Designing a minibinder against a Rosistilla nickel uptake protein

The target is the nickel uptake substrate-specific transmembrane region from Rosistilla, or possibly one domain of it.

Target sequence: MRNLITTLRLALCSLPLLVGCGQQQFPGEQPVFPIEGVVTVDGKPVENIQIALHPAGDLNAEKPFYPQGFTDAEGNVKVSTYADGDGAPAGDYRVTFVLKEYNLLSRSFTGPNRLSAQYADSAKTPITLSVGPDQSNDLGKLDFESN

Starting binder sequence: SKKERKEILKELRREFRKELDEHFSEDELREKSEEINEAFMIFDYYIKLFDKVEEEDEDELMDFFEDFLKDLAEKFGEAGKNLLKRFKEFKKKQ

Predicted complex (target, then binder):
């Protein structure tokens, strides 16, 4: 018990730099860059379109990360990887889009997909984005047809 | 407060990534990628919901989110259990 408490106190001494002393980034996180875009369905902005960025090519080069997000009520894209709205690491991505309803009781996205199935499949989606520093990482204006 | 409730969700989202890295190998994380992707999507959906709900509905939303964390505990073991424990402690202080 004393050794466990002593070990915890030594970890806390080293951890103030990691936990509470202004550290904003956990070990292993990659730099991220904001993603922009505006999405419409049948010419109108639609909230809660699910967006995911899938690295193109070899998926096992680095530790996995999961850039994803939603559109807001104006159709604006927000992508988060580690923190709200922080964007995605640099790289080339295939971008998927899905519009399903969330069910609070089943705690899942269970409705029928209101967008074409090709946009839900990372291998088939025609939409790509190259993300990098010191540039605009912009999907542009994307208009989808509803099913 | 709504601000504190939203912040705990953001903190738990960030901790979920840390917990996954601590409890699963790189290969296991890749195998679980769809489930992990959906979990982050659900985190972000709840964070959006707290911006929109009226104060009278916040407690119910906290209960729904706790049930989601129970799903994570079942699906991801210790990684989910640690999040659930912290969230329950936060709720007791409310």
């Amino acid at each position: 018990m004393r050794n466990l408490i002593t070990t915890l106190r030594l970890a806390l001494c080293s951890l103030p730099l990691l936990v509470g002393c202004g550290q904003q980034q956990f070990p292993g996180e990659q730099p991220v860059f904001p993603i922009e875009g505006v999405v419409t369905v049948d010419g109108k902005p639609v909230e809660n379109i699910q967006i995911a960025l899938h690295p193109a090519g070899d998926l096992n080069a680095e530790k996995p990360f999961y850039p994803q997000g939603f559109t807001d009520a104006e159709g604006n894209v927000k992508v988060s990887t580690y923190a709200d709205g922080d964007g995605a690491p640099a790289g080339d991505y295939r971008v998927t889009f899905v519009l399903k309803e969330y069910n609070l009781l089943s705690r899942s996205f269970t409705g029928p997909n209101r967008l074409s199935a090709q946009y839900a499949d990372s291998a088939k989606t025609p939409i790509t984005l190259s993300v990098g520093p010191d540039q605009s990482n912009d999907l542009g204006k994307l208009d989808f047809e509803s099913n | 407060s709504k601000k504190e409730r939203k912040e705990i969700l953001k903190e738990l989202r960030r901790e979920f990534r840390k917990e996954l890295d601590e409890h699963f190998s790189e290969d296991e994380l890749r195998e679980k990628s769809e489930e992990i992707n959906e979990a982050f999507m659900i985190f972000d959906y709840y964070i959006k919901l707290f911006d929109k709900v009226e104060e009278e509905d916040e407690d119910e939303l906290m209960d729904f989110f706790e049930d989601f964390l129970k799903d994570l505990a079942e699906k991801f073991g210790e990684a989910g259990k640690n999040l659930l424990k912290r969230f329950k402690e936060f709720k007791k202080k409310q």

All structures and outcomes described here are computed predictions, not experimental measurements.

Trial 1. The interaction made by the R17D/K52R variant is predicted to keep the strength of the starting design, which stays the baseline. In the binder's first helix, R17 hydrogen bonds to the backbone of target P64. Aspartate instead forms a salt bridge with target K63 but lies near the like charge of target E29, effects that may cancel. In the second helix, R52 preserves the lysine's salt bridge with target E47.

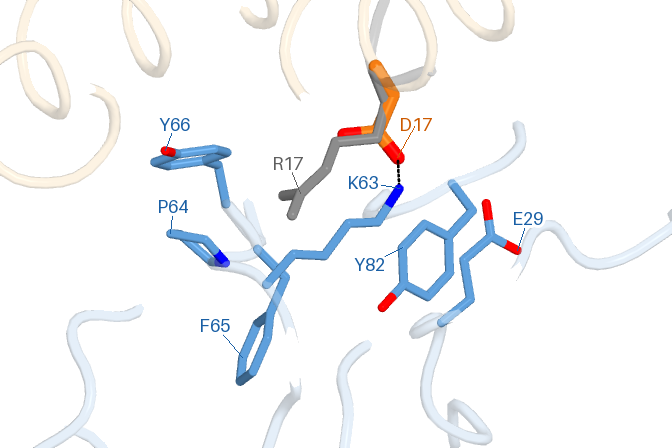
R17D beside target E29, K63 and P64, with the old side chain gray, the new one orange and target residues blue. Dashes in these pictures mark polar contacts in a single prediction; some don't hold up in repeat predictions, and the text doesn't count them.

Trial 2. Carrying R14Q/Y45I, the modelled complex appears less stable than the baseline, and the pair is dropped. Binder R14 lies against target F26, pairs with target E29 and hydrogen bonds to the backbone of target Q24; glutamine merely grazes F26. Binder I45 meets the same target rings as the tyrosine, F70, Y102 and F109, though perhaps it covers them less well. Either replacement could be responsible.

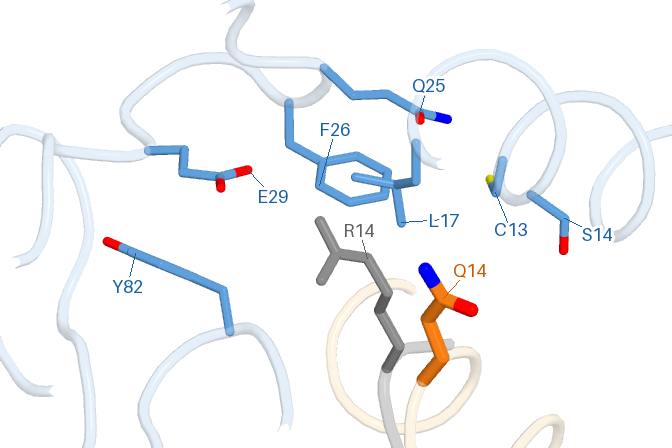
R14Q with target Q25, F26, E29 and Y82.

Trial 3. The R17Q/M41R variant is predicted to engage the target more strongly than the baseline does. Binder Q17 gives up the bond to the target's P64 backbone and only brushes the surrounding loops. In the second helix, R41 loses methionine's contact with target Q68 but still lies along target Q50, F70 and F109, and adds a hydrogen bond to Q50. A long stem with a polar tip plausibly suits this mixture of rings and amides, although the two replacements are not separated. Both enter the new baseline.

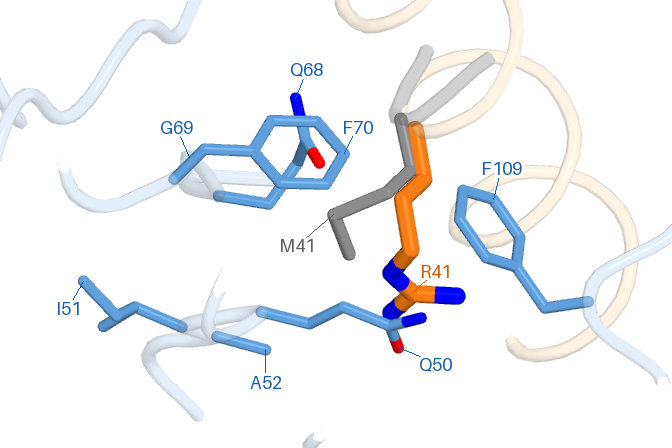
M41R among target Q50, Q68, F70 and F109.

Trial 4. The R14S/K52D variant is expected to bind about as well as the baseline, which is retained. Binder S14 loses the salt bridge with target E29, but stays against target F26 and hydrogen bonds to the backbone of target Y82. Binder D52 turns an attraction to target E47 into a meeting of like charges. Neither salt bridge seems essential, though new contacts from binder K18 and K48 may compensate.

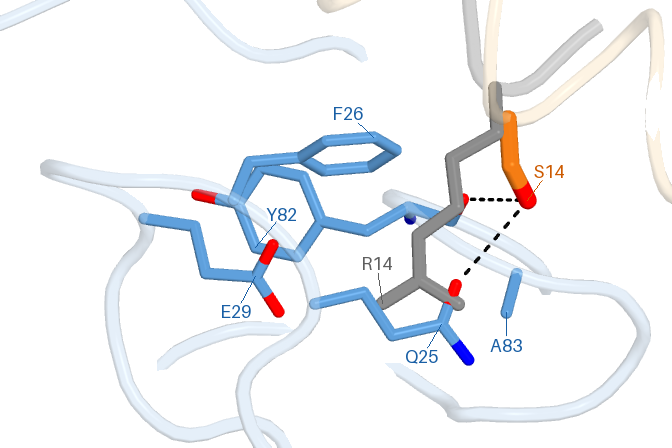
R14S near target F26, E29 and Y82.

Trial 5. Variant R30K/Y46K shows a loss in computed affinity and is set aside. Binder R30 rests on target P64, whereas lysine finds no lasting partner. Binder Y46 hydrogen bonds to target Y102 and nestles against Y102 and L104. Lysine keeps the bond but not the nonpolar contact, which suggests that the ring matters. Farther away, binder K10 parts from target D84.

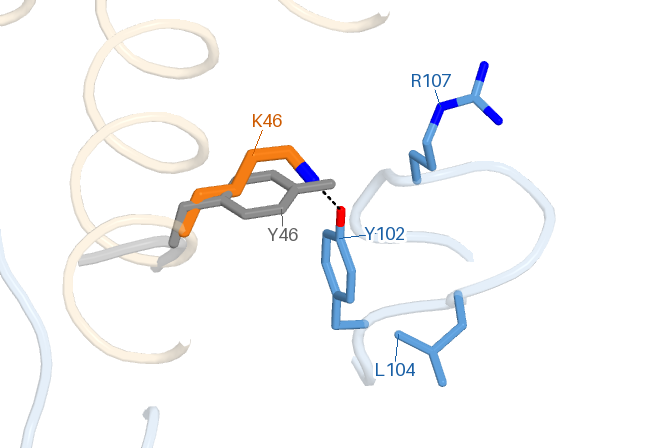
Y46K beside target Y102, L104 and R107.

Trial 6. Following R30K/F64L, the target should be bound as well as by the baseline, according to the prediction, so nothing is carried forward. Binder K30 again leaves target P64. In the third helix, F64 lies against target L104 and L105, and the smaller leucine only skims L104. Since R30K is tolerated here, Y46K becomes the likelier cause of the previous loss.

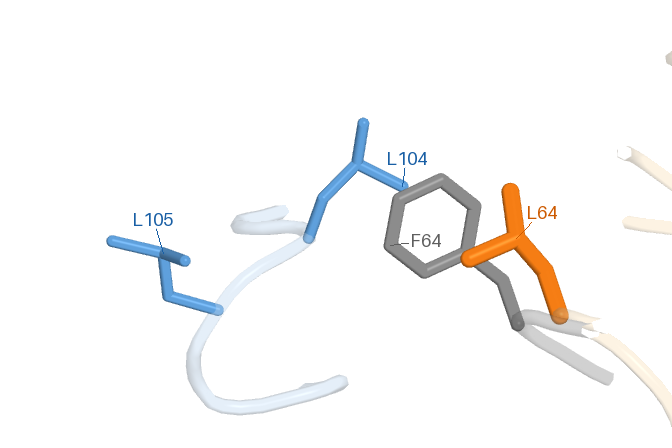
F64L facing target L104 and L105.

Trial 7. The interaction made by R41M/I42N loses predicted strength against the baseline and is not pursued. Restoring methionine at binder position 41 regains target Q68 but removes the hydrogen bond to target Q50 and the contact with target F109. Binder I42 sits against target Y102 and F109; asparagine hydrogen bonds to Y102 but also lets go of F109. Uncovering this aromatic surface is a plausible cost, to which both replacements may contribute.

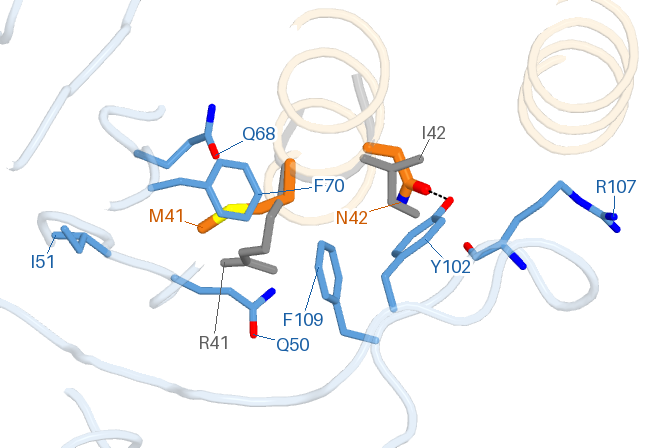
R41M and I42N with target Q50, F70, Y102 and F109.

Trial 8. With R30G/Y46K, the predicted complex appears less stable than the baseline, which stands. Binder G30 has no side chain to reach target P64, and glycine may also loosen the helix. Binder K46 again keeps the hydrogen bond to target Y102 without the tyrosine's snug fit against Y102 and L104. The recurrence strengthens the inference that a hydrogen bond alone cannot substitute for this ring.

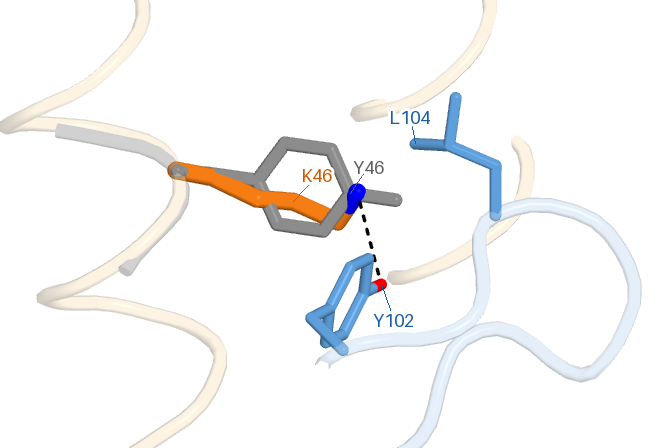
Y46K next to target Y102 and L104.

Trial 9. The R14W/E38S variant engages the target less strongly in the model than the baseline does, and is discarded. Binder W14 gives up the salt bridge with target E29 and spreads across target F26 and the stretch from S80 to A83. Binder S38 loses glutamate's faint contact with target F109. Meanwhile, binder K10 separates from target D84, and binder R13 from the backbone of target T81. The bulky indole may gain its contacts at its neighbors' expense.

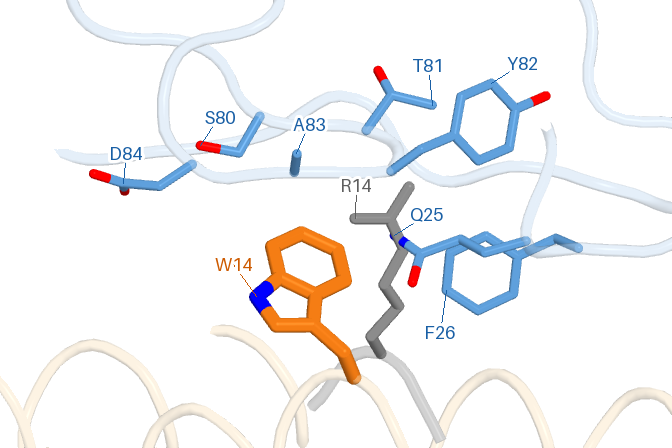
W14 of the R14W replacement among target F26, S80, T81, Y82 and A83.

Trial 10. The E26K/D71L variant is predicted to bind worse, leaving the baseline unchanged. Binder E26 only skirts a target loop, while lysine hydrogen bonds to the backbone of target A61 and settles on target P64, which binder R30 leaves. In the third helix, L71 still touches target R107 but cannot form the aspartate's salt bridge. That missing charge partner may explain the loss, though E26K could share in it.

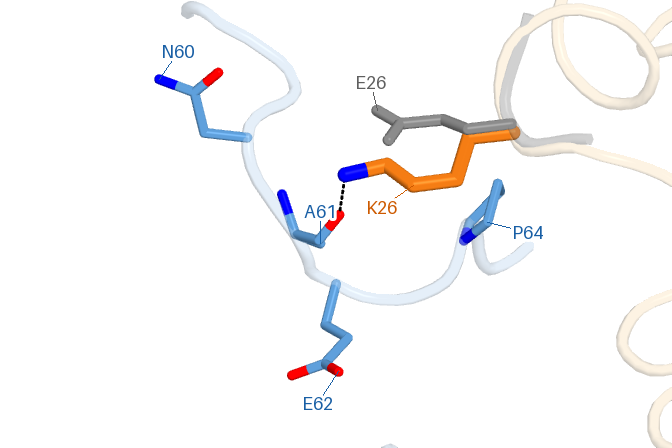
E26K beside target A61, E62 and P64.

Trial 11. Variant R30E/N37S shows essentially no change in predicted affinity and is not adopted. Binder E30 loses the arginine's contact with target P64, and the short S37 retains only a light touch on target Y66, against which asparagine rests. Even charge reversal is tolerated at position 30, suggesting that it contributes little.

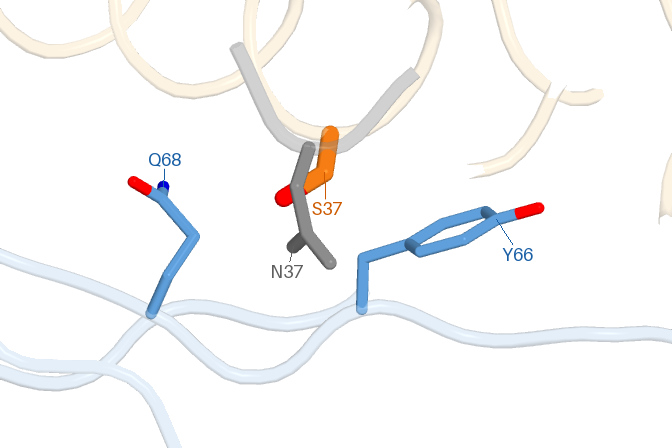
N37S near target Y66 and Q68.

Trial 12. Following R13P/K52I, the target is expected to be bound far worse than by the baseline, and the pair is rejected. Originally, binder R13 hydrogen bonds to the backbone of target T81, and binder K52 pairs with target E47. The variant cannot be placed reliably, so its contacts are unknown. Proline lacks the backbone NH that a helix needs and is the likelier culprit, especially as position 52 tolerated arginine and aspartate.

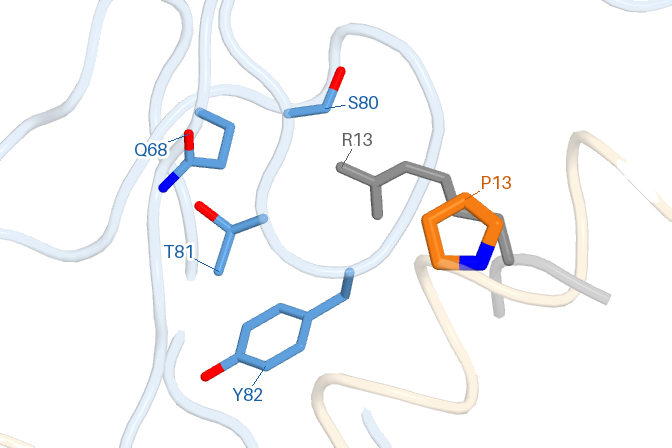
R13P with target S80, T81 and Y82.

Trial 13. The interaction made by N37S/D67Y matches the computed strength of the baseline, which remains in place. This time serine at binder position 37 holds the contact with target Y66. In the third helix, Y67 lies against target R107, as the aspartate does. An aromatic ring can interact favorably with arginine, but no net benefit emerges here.

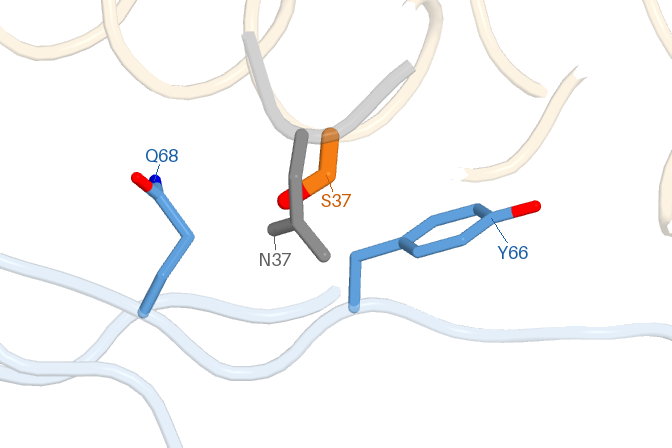
N37S alongside target Y66 and Q68.

Trial 14. Carrying K48Q/L61E, the modelled complex appears as stable as the baseline, and neither replacement is kept. Binder K48 pairs with target E47 and leans on target F70. Glutamine instead hydrogen bonds to target N48 and the T71 backbone and touches D72, apparently an even exchange. Binder E61 loses only a glancing contact with target L104. Binder R41 also loses its bond to target Q50, so that bond alone is unlikely to be decisive.

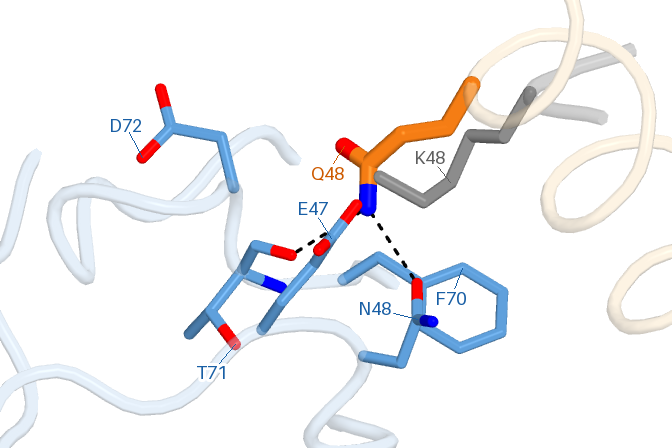
K48Q among target E47, N48, F70, T71 and D72.

Trial 15. The N37V/R41Y variant is predicted to engage the target far less strongly than the baseline does, and goes no further. Binder V37 maintains contact with target Y66. Binder Y41 trades the hydrogen bond to target Q50 for one to the I51 backbone, and touches target Q68 as well as F70 and F109. These local contacts do not explain so large a loss. The rigid ring may shift the binder, since its K10 and R13 lose their links to target D84 and T81, but valine's poor helix propensity could also contribute.

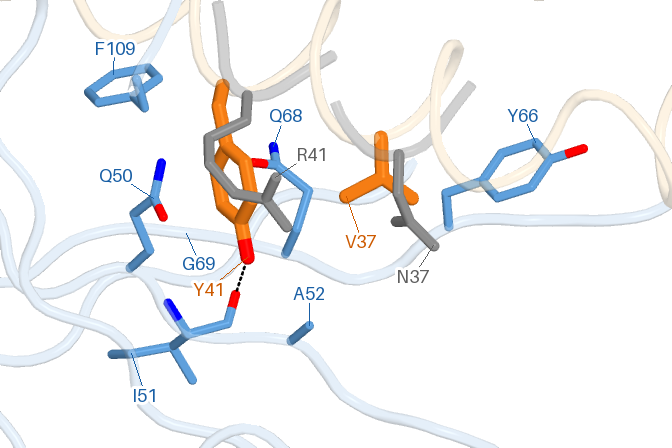
R41Y and N37V with target Q50, I51, Y66, Q68 and F109.

Trial 16. The I42F/D44E variant is expected to bind about as well, so the baseline holds. Binder F42 keeps isoleucine's contacts with target Y102 and F109 and extends to R107 and S108. Binder E44 stays on target F70 and switches its hydrogen bond from target Q68 to S80, but approaches the negative target D84. That repulsion, and reduced contact from binder Y46 and D71, may offset the added surface.

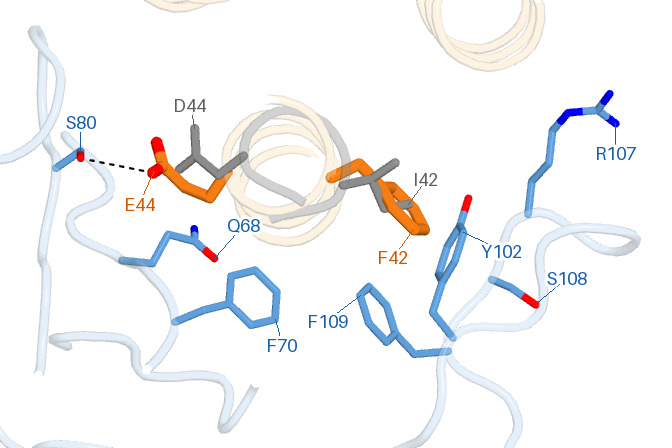
D44E and I42F among target Q68, F70, S80, Y102 and F109.

Trial 17. Variant K6L/D21N shows a gain in predicted affinity and becomes the baseline. Neither lysine nor leucine at binder position 6 makes lasting contact with the target. Binder D21 simply rests against target K63. Asparagine keeps that contact, adds a backbone hydrogen bond with K63, and bonds to the backbone of target P27, where its amide can donate as aspartate cannot. Binder Q17 and K18 also settle onto target F26. The contacts point to D21N, although an indirect effect of K6L remains possible.

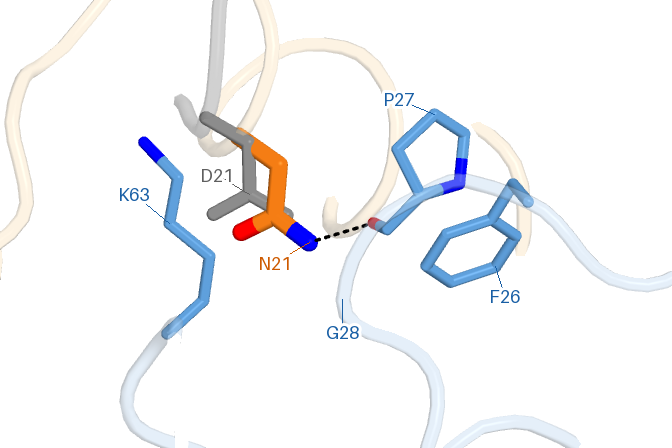
D21N with target F26, P27, G28 and K63.

Trial 18. Following F40Y/R41Q, the prediction is that the target will be bound worse than by the new baseline, and the pair is dropped. Binder Y40 meets target Y66 and Q68 just as phenylalanine does. Binder Q41 keeps the hydrogen bond to target Q50 and adds bonds to Q68 and the I51 and G69 backbones, but no longer reaches F109. Binder K10 and N21 also lose their links to target D84 and P27. Extra hydrogen bonds may not repay these losses, and the added hydroxyl at position 40 could carry its own cost.

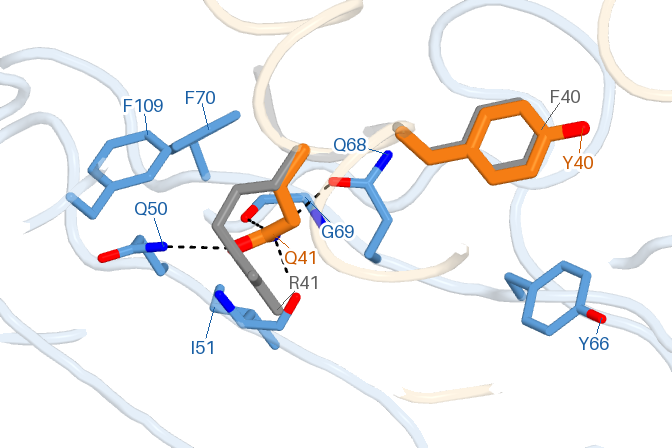
R41Q and F40Y among target Q50, Y66, Q68, F70 and F109.

The best design overall comes from trial 17 and carries K6L/R17Q/D21N/M41R. It is predicted to bind far better than the starting design, with a confidently modelled interface.

Final binder sequence: SKKERLEILKELRREFQKELNEHFSEDELREKSEEINEAFRIFDYYIKLFDKVEEEDEDELMDFFEDFLKDLAEKFGEAGKNLLKRFKEFKKKQ

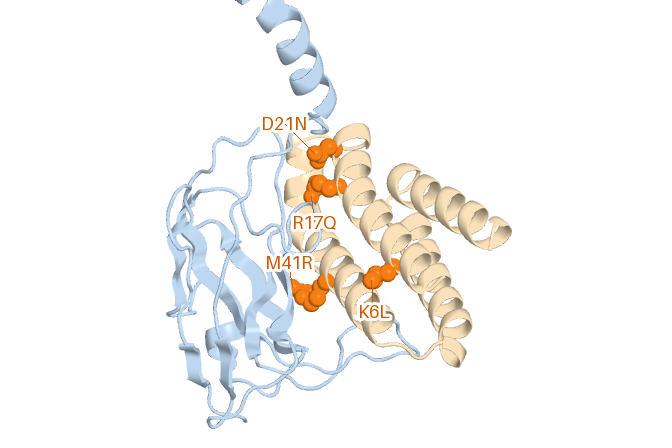
The final complex, with the target pale blue, the binder pale orange and side chains that differ from the start as orange spheres.

The predictions favor a second helix that covers the target's aromatic surface: binder F40 on target Y66 and Q68, and binder R41, I42, Y45 and Y46 across target F70, Y102 and F109. Position 41 fares best with long, flexible arginine, position 42 with a hydrophobic side chain, and positions 45 and 46 with their tyrosines. Along the first helix, they favor neutral amides at 17 and 21, with R13 and N21 bonding to the target's backbone. The salt bridges from binder K10 to target D84 and from binder D71 to target R107 seem worth preserving, since their loss accompanies weaker predicted binding. Binder positions 30, 48, 52, 64 and 67 appear more permissive.

Because replacements come in pairs, individual preferences remain inferences. With that caution, the predictions argue against proline within the first helix, bulky rings at 14 or 41, and polar substitutes that gain or keep a hydrogen bond while uncovering the target's aromatic rings.